The target was a carboxymuconolactone decarboxylase family protein from Actinomycetes.

Target sequence: MAEQGEPGGVGDQRPPSGTNERRERGLEMMRQVYGWEIGDAPGEFFGLTVDHLFGDIWTRPGLSLRDRRLLLVGVLAGQGLNDVLDIQILAALANGELSPDELREIGIFLTHYIGWPLGSKLSVQIDTLIAKHEKRKKKGG

Starting minibinder sequence: GLSLRERARRALEESDGEDPAEVFQKLQRLVSASPDAFFAFIRAGMMNDDFYDDAQGEDATIESFEAFVDDVFDELDQ

This is the structural model for those sequences.
Amino acid sequence: MAEQGEPGGVGDQRPPSGTNERRERGLEMMRQVYGWEIGDAPGEFFGLTVDHLFGDIWTRPGLSLRDRRLLLVGVLAGQGLNDVLDIQILAALANGELSPDELREIGIFLTHYIGWPLGSKLSVQIDTLIAKHEKRKKKGG
Amino acid sequence: GLSLRERARRALEESDGEDPAEVFQKLQRLVSASPDAFFAFIRAGMMNDDFYDDAQGEDATIESFEAFVDDVFDELDQ
């Protein structure tokens, strides 16, 4: 039906229903960052993640999504949070943000700042995820 | 009441025959109450090739969703 024109609208009429638009802005960004169809859900932690982290922070104009992902990959690799890297790297491949060759360069580069134990783990992970992505491309046609 | 694992299993029992994408969203909503469970669920979905296809509605079976739920909660129990 007619869209409620302006409740969560942008700009001056910025009404209380900006909550719905804020939530949807966050969900859309989260879907791009995860490369996955994430739907709305209840809960304060989920809501803060969607509305603020993805809706307010990832959406800031000063860096592109790709730039922010590259920074995040560096942070996660340096912290050894490889389960989170699974998501970030697969999403970057699926969205066409980073090619396999670029990911291999990232692994080489980061090794020299995060150390060889973490770097070796990242390099193996990158190769594994590239193979998974390529398998999915062949199956999906 | 029921644990997240038990609620997820009940949701699957109630979802027989439903669109796989809708089943996945139902499960995602349930696990969002726990940040650890939510993250494990999303990661497991992206990493499991059979479940990845099921989540996109291509080869869904209730059996594959049950195996997936068990894997997620087995990891969380470590």
């Amino acid at each position: 039906m007619a869209e409620q024109g302006e409740p969560g609208g942008v700009g001056d009429q910025r009404p209380p229903s900006g909550t719905n638009e804020r939530r949807e802005r966050g969900l859309e960004m989260m879907r791009q960052v995860y490369g996955w169809e994430i739907g709305d859900a209840p809960g304060e932690f989920f809501g803060l993640t969607v509305d603020h982290l993805f809706g307010d922070i990832w959406t800031r104009p000063g860096l592109s999504l790709r730039d922010r992902r590259l920074l995040l990959v560096g942070v996660l690799a340096g912290q050894g949070l490889n389960d989170v890297l699974d998501i970030q790297i697969l999403a970057a491949l699926a969205n066409g943000e980073l090619s396999p060759d670029e990911l291999r360069e990232i692994g080489i580069f980061l090794t020299h700042y995060i150390g060889w134990p973490l770097g070796s783990k990242l390099s193996v992970q990158i190769d594994t995820l590239i193979a998974k992505h390529e398998k999915r491309k062949k199956k999906g046609g | 009441g029921l644990s997240l694992r038990e609620r997820a299993r009940r949701a699957l029992e109630e979802s027989d025959g439903e669109d796989p994408a809708e089943v996945f969203q139902k499960l995602q909503r349930l696990v969002s109450a726990s940040p650890d469970a939510f993250f494990a669920f999303i990661r497991a979905g992206m990493m499991n090739d059979d479940f990845y296809d099921d989540a996109q509605g291509e080869d869904a079976t209730i059996e594959s969703f049950e195996a997936f739920v068990d894997d997620v909660f087995d990891e969380l129990d470590q």

All structures and binding outcomes here were computed, not measured.

## Candidate 1: P35V and M46K

In binder helix 3, P35 touched target F45, while M46 lay against target W36, I87 and L90. With both swaps, predicted binding was far weaker, and the starting design remained the template. No reliable pose emerged. Lysine probably suited that hydrophobic patch poorly, but the swaps' effects could not be separated.

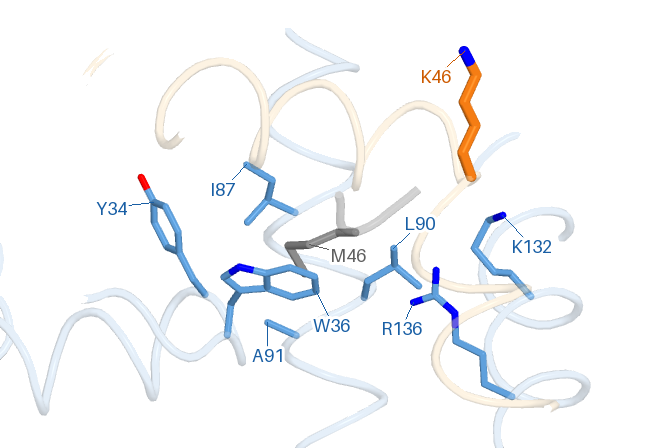
M46K overlaid on the earlier pose near target W36, I87 and L90, with the old side chain gray, the new one orange and target residues blue. Here and below, any dashes link polar atoms that lie close in one sampled model; a bond that most other predictions lack is treated as absent in the text.

## Candidate 2: P35I

This candidate changed only P35, the neighbor of target F45. The computed verdict was strongly detrimental. The binder could not be placed with confidence, suggesting that proline's rigid ring at the start of helix 3 mattered more than hydrophobicity.

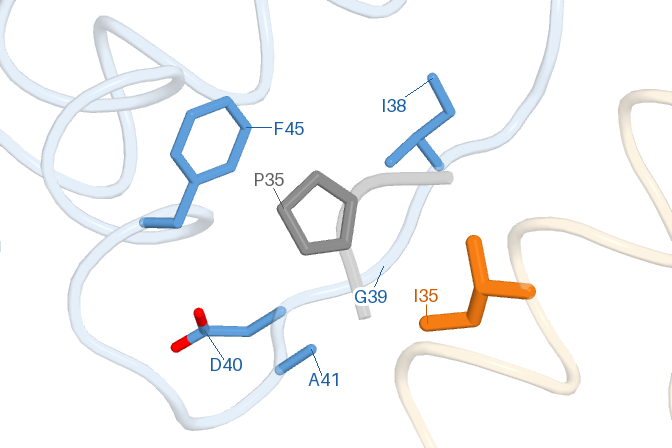
P35I overlaid on the earlier pose, with target A41 and F45.

## Candidate 3: F24Q

F24, in binder helix 2, rested against target W36. Modelling suggested that glutamine enhanced recognition, and this became the template. Q24 only grazed W36, while binder Q28 and F38 gained contacts with target G39 and I38, respectively, and binder I42 lost target Y34. Removing the ring may have let the target's loop settle closer.

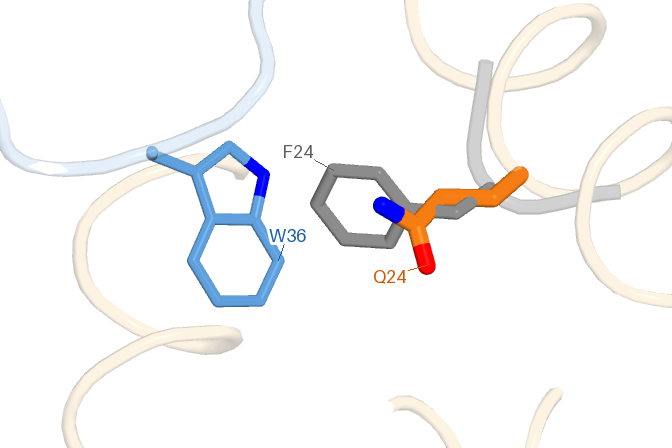
F24Q beside target W36.

## Candidate 4: P35E and F38H

Binder P35 touched target F45, and binder F38 sat among target M30, I38 and F46. Swapping both gave a weaker predicted binder. E35 still reached F45, but H38 kept only F46. The smaller, more polar ring probably filled that hydrophobic site less well, though losing the proline may also have contributed.

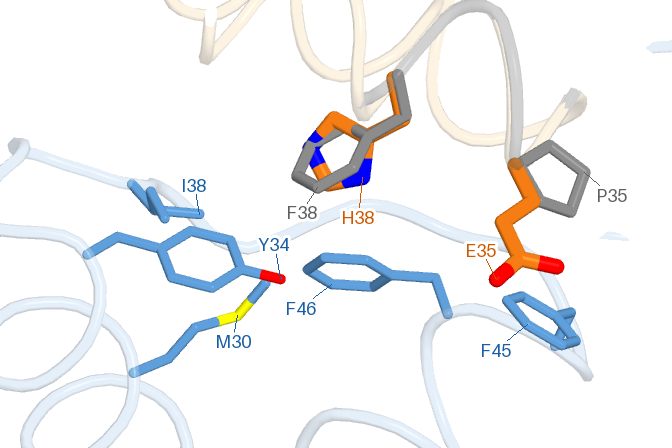
F38H and P35E with target M30, I38, F45 and F46.

## Candidate 5: I42Y and M47Q

In helix 3, I42 touched target W36 and I87, and M47 lay along target D86, L129 and K132. The pair was predicted to be highly detrimental. With no dependable pose, the cause stayed uncertain: tyrosine may have crowded the interface, or glutamine may have replaced methionine's nonpolar surface poorly.

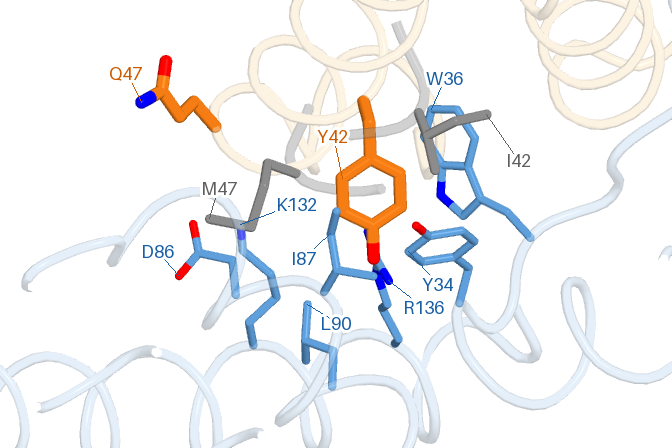
I42Y and M47Q with target W36, D86, I87 and K132.

## Candidate 6: M46V and A55M

Binder M46 touched target Y34, W36, I87 and L90, whereas A55 in helix 4 had no consistent partner. The model suggested better recognition, and both swaps entered the template. V46 kept W36 and a backbone hydrogen bond to target R136; M55 made no lasting contact. Binder I42 gained target Y34 and I38, and Q24 bonded to the backbone of target E37, although Y52 lost W36. A compact valine may have let its neighbors fit better, but neither swap was tested alone.

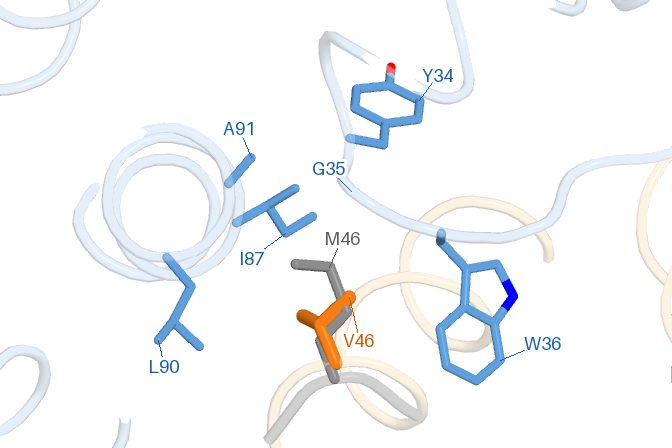
M46V with target Y34, W36, I87 and L90.

## Candidate 7: F39M and Y52D

Binder F39 covered target D83, V84 and I87, and Y52 leaned on target R136. With these swaps, predicted binding weakened. M39 touched target Y34 instead, D52 found no stable partner, and binder D53 lost its salt bridge to target K139. Aspartate could in principle pair with arginine, but was perhaps too short here.

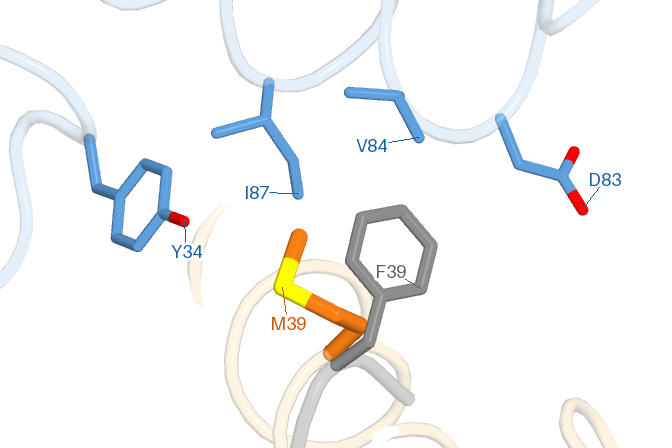
F39M with target Y34, D83, V84 and I87.

## Candidate 8: F51M

F51, in binder helix 4, lay against target W36. The computed verdict on methionine was detrimental. M51 held no consistent contact, binder Q24 lost W36, and both Q24 and Q25 lost hydrogen bonds to the backbone of target E37. The aromatic ring probably helped steady the tryptophan and its loop.

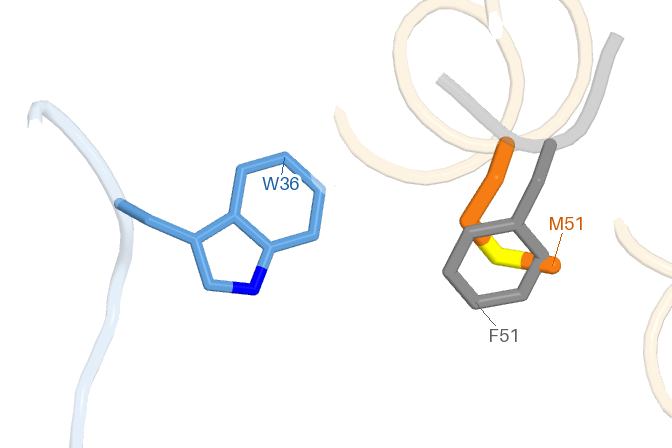
F51M beside target W36.

## Candidate 9: P35N

Asparagine replaced binder P35, which touched target F45. The model suggested that this greatly hindered recognition. The pose shifted, N35 had no lasting partner, and binder S32 and F39 lost target F46 and V84, respectively. Every candidate lacking this proline had fared worse, consistent with a role in positioning helix 3.

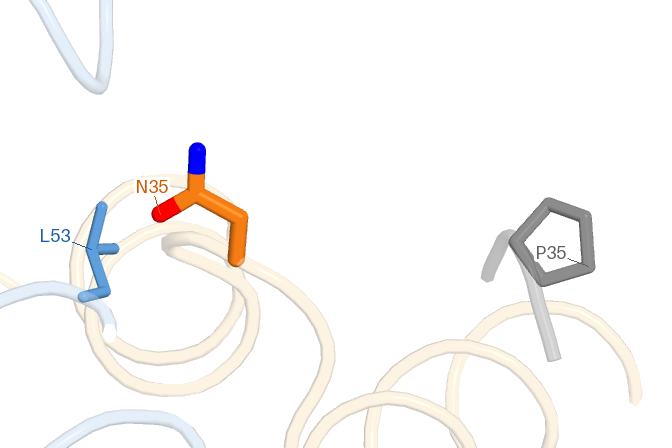
P35N with target L53, the old binder superimposed on the new pose.

## Candidate 10: M47H

Binder M47 contacted target D86, L129 and K132. Swapping in histidine gave a much weaker predicted binder. H47 kept only the backbone hydrogen bond to K132. A short, rigid ring apparently could not follow the surface that flexible methionine covered.

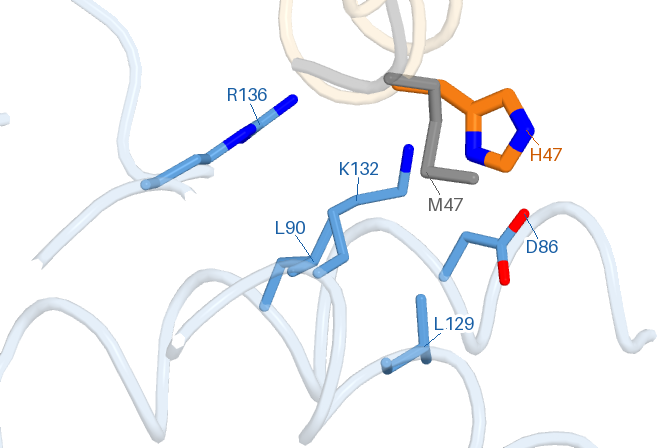
M47H with target D86, L129 and K132.

## Candidate 11: F38I and D49I

Binder F38 touched target M30 and F46, while D49 in helix 4 formed salt bridges with target K132 and R136. The computed verdict was severely detrimental. No trustworthy pose was found. Losing the ring, the negative charge or both could have been responsible.

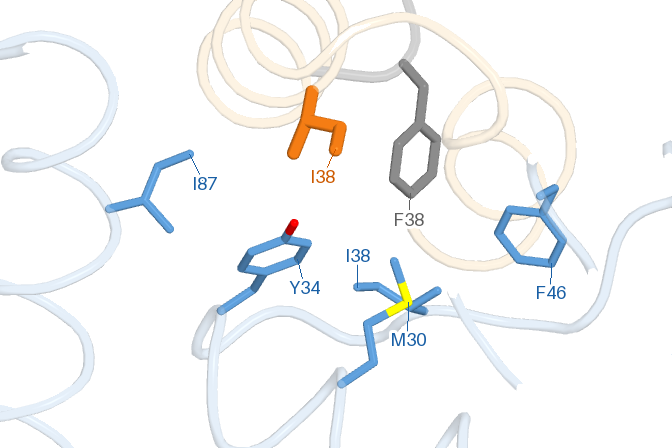
F38I overlaid on the earlier pose, with target M30, Y34 and F46.

## Candidate 12: Q28K and R29N

In helix 2, Q28 touched target I38 and hydrogen-bonded to the backbone of G39, and R29 rested on target A41. The model suggested much poorer recognition. K28 bonded to the backbone of target I38 and D40, and N29 touched target P42, but binder Q24 and Q25 lost their bonds to target E37. The new contacts may have come at the cost of a better loop arrangement.

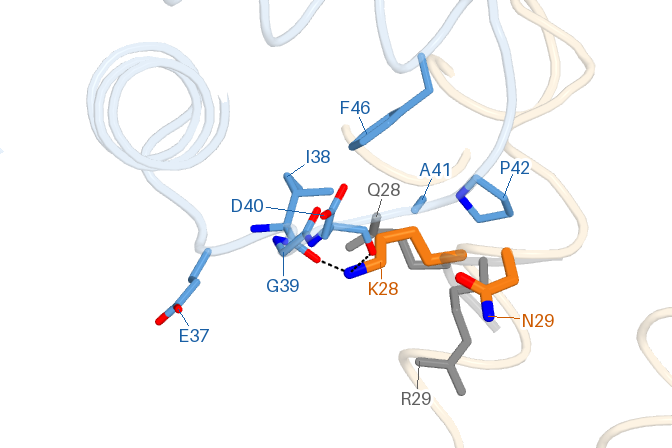
Q28K and R29N along target residues E37 to P42.

## Candidate 13: G45A

G45, in binder helix 3, only skimmed target W36. Swapping in alanine strengthened predicted binding, and this became the template. A45 now met W36, as did binder Y52 and M55, and I42 gained target I87, though Q24 lost its bond to target E37. The methyl group probably filled a gap, and alanine also favors helices more than glycine does.

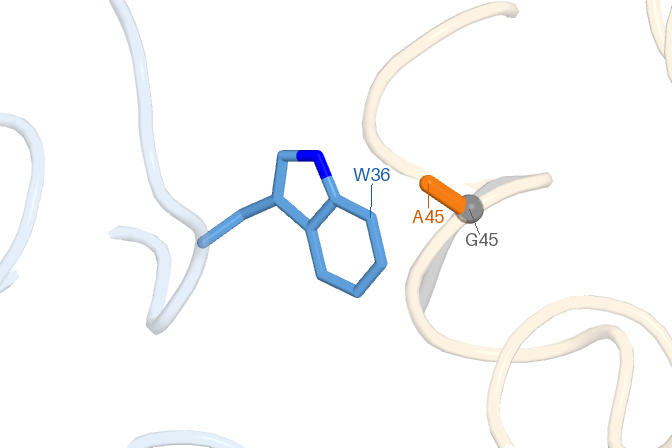
G45A beside target W36.

## Candidate 14: F39M and M47R

Binder F39 touched target D83, V84 and I87, and M47 touched target D86, L129 and K132. The pair was computed to be detrimental. M39 again traded its partners for target Y34. R47 formed a salt bridge with D86 but lost side-chain packing against L129 and K132. The new charge pair apparently did not make up for the contacts lost at the two positions.

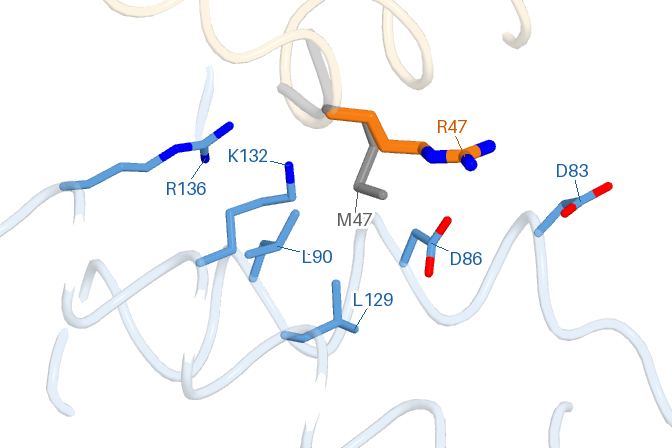
M47R with target D86, L129 and K132.

## Candidate 15: Q24E and F39I

Binder Q24 lightly touched target W36 and E37, and F39 covered target D83, V84 and I87. The model suggested improved recognition, and both swaps joined the template. E24 lay against W36 and hydrogen-bonded to it, while I39 only brushed target Y34, V84 and I87. Binder F38 gained Y34, I42 gained W36, and Q28 bonded to the backbone of E37 while losing target I38. Glutamate is a good acceptor for the tryptophan NH, but the credit could not be assigned to either swap.

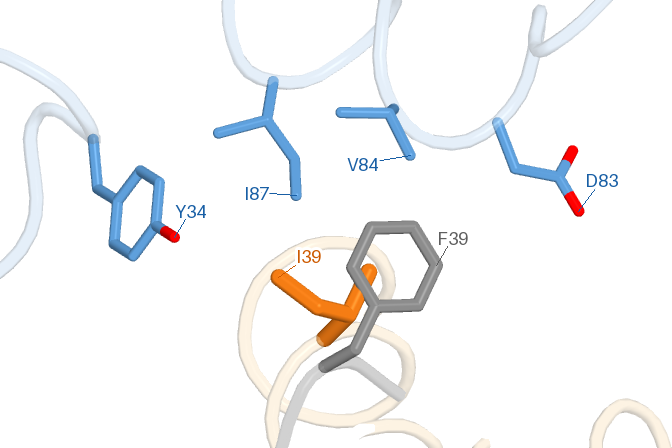
F39I with target Y34, D83, V84 and I87.

## Candidate 16: Q28S and F51V

Binder Q28 hydrogen-bonded to the backbone of target E37 and G39, and F51 touched target W36. With both swaps, predicted binding fell sharply. The model gave no convincing pose. Both replacements were shorter and may have failed to reach the loop.

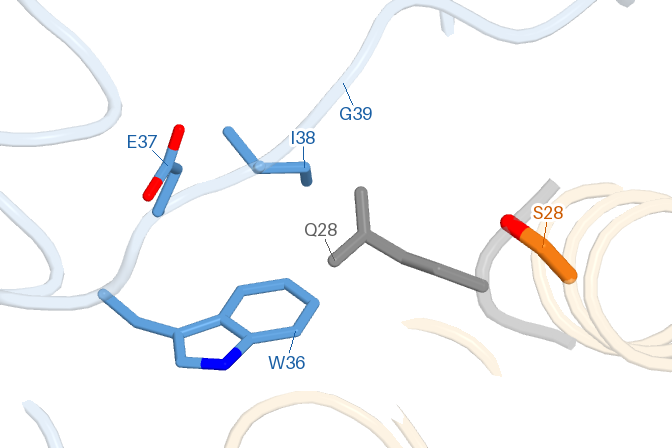
Q28S with target W36, E37, I38 and G39.

## What the predictions favor

Candidate 15 was the best overall, with a confidently modelled interface and far better predicted binding than the start. It carried F24E, F39I, G45A, M46V and A55M.

Final sequence: GLSLRERARRALEESDGEDPAEVEQKLQRLVSASPDAFIAFIRAAVMNDDFYDDMQGEDATIESFEAFVDDVFDELDQ

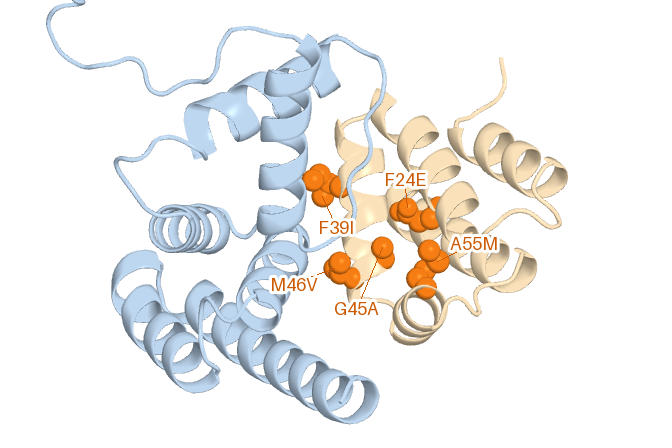
The final complex, with the target pale blue, the binder pale orange and side chains that differ from the start as orange spheres.

The predictions favored enclosing target W36 with small or branched nonpolar side chains in helix 3 (I42, A45, V46), larger ones in helix 4 (F51, Y52, M55) and a hydrogen-bond acceptor at binder position 24. Binder Q25 and Q28 held the backbone of the adjoining target loop at E37 and G39.

Beside that loop, binder F38 filled the hydrophobic site formed by target M30, Y34, I38 and F46, and M47 supplied a flexible nonpolar chain along target L129 and K132. Complementary charges completed the interface: binder R43 with target D83 and D86, binder D49 with target K132 and R136, and binder D53 with target K139.

The clearest things to avoid, each predicted to hurt on its own, were isoleucine or asparagine in place of binder P35, histidine at 47 and methionine at 51. Paired swaps also argued, less directly, against replacing Q28, F38, D49 or Y52, and against methionine at 39, tyrosine at 42, lysine at 46, or glutamine or arginine at 47.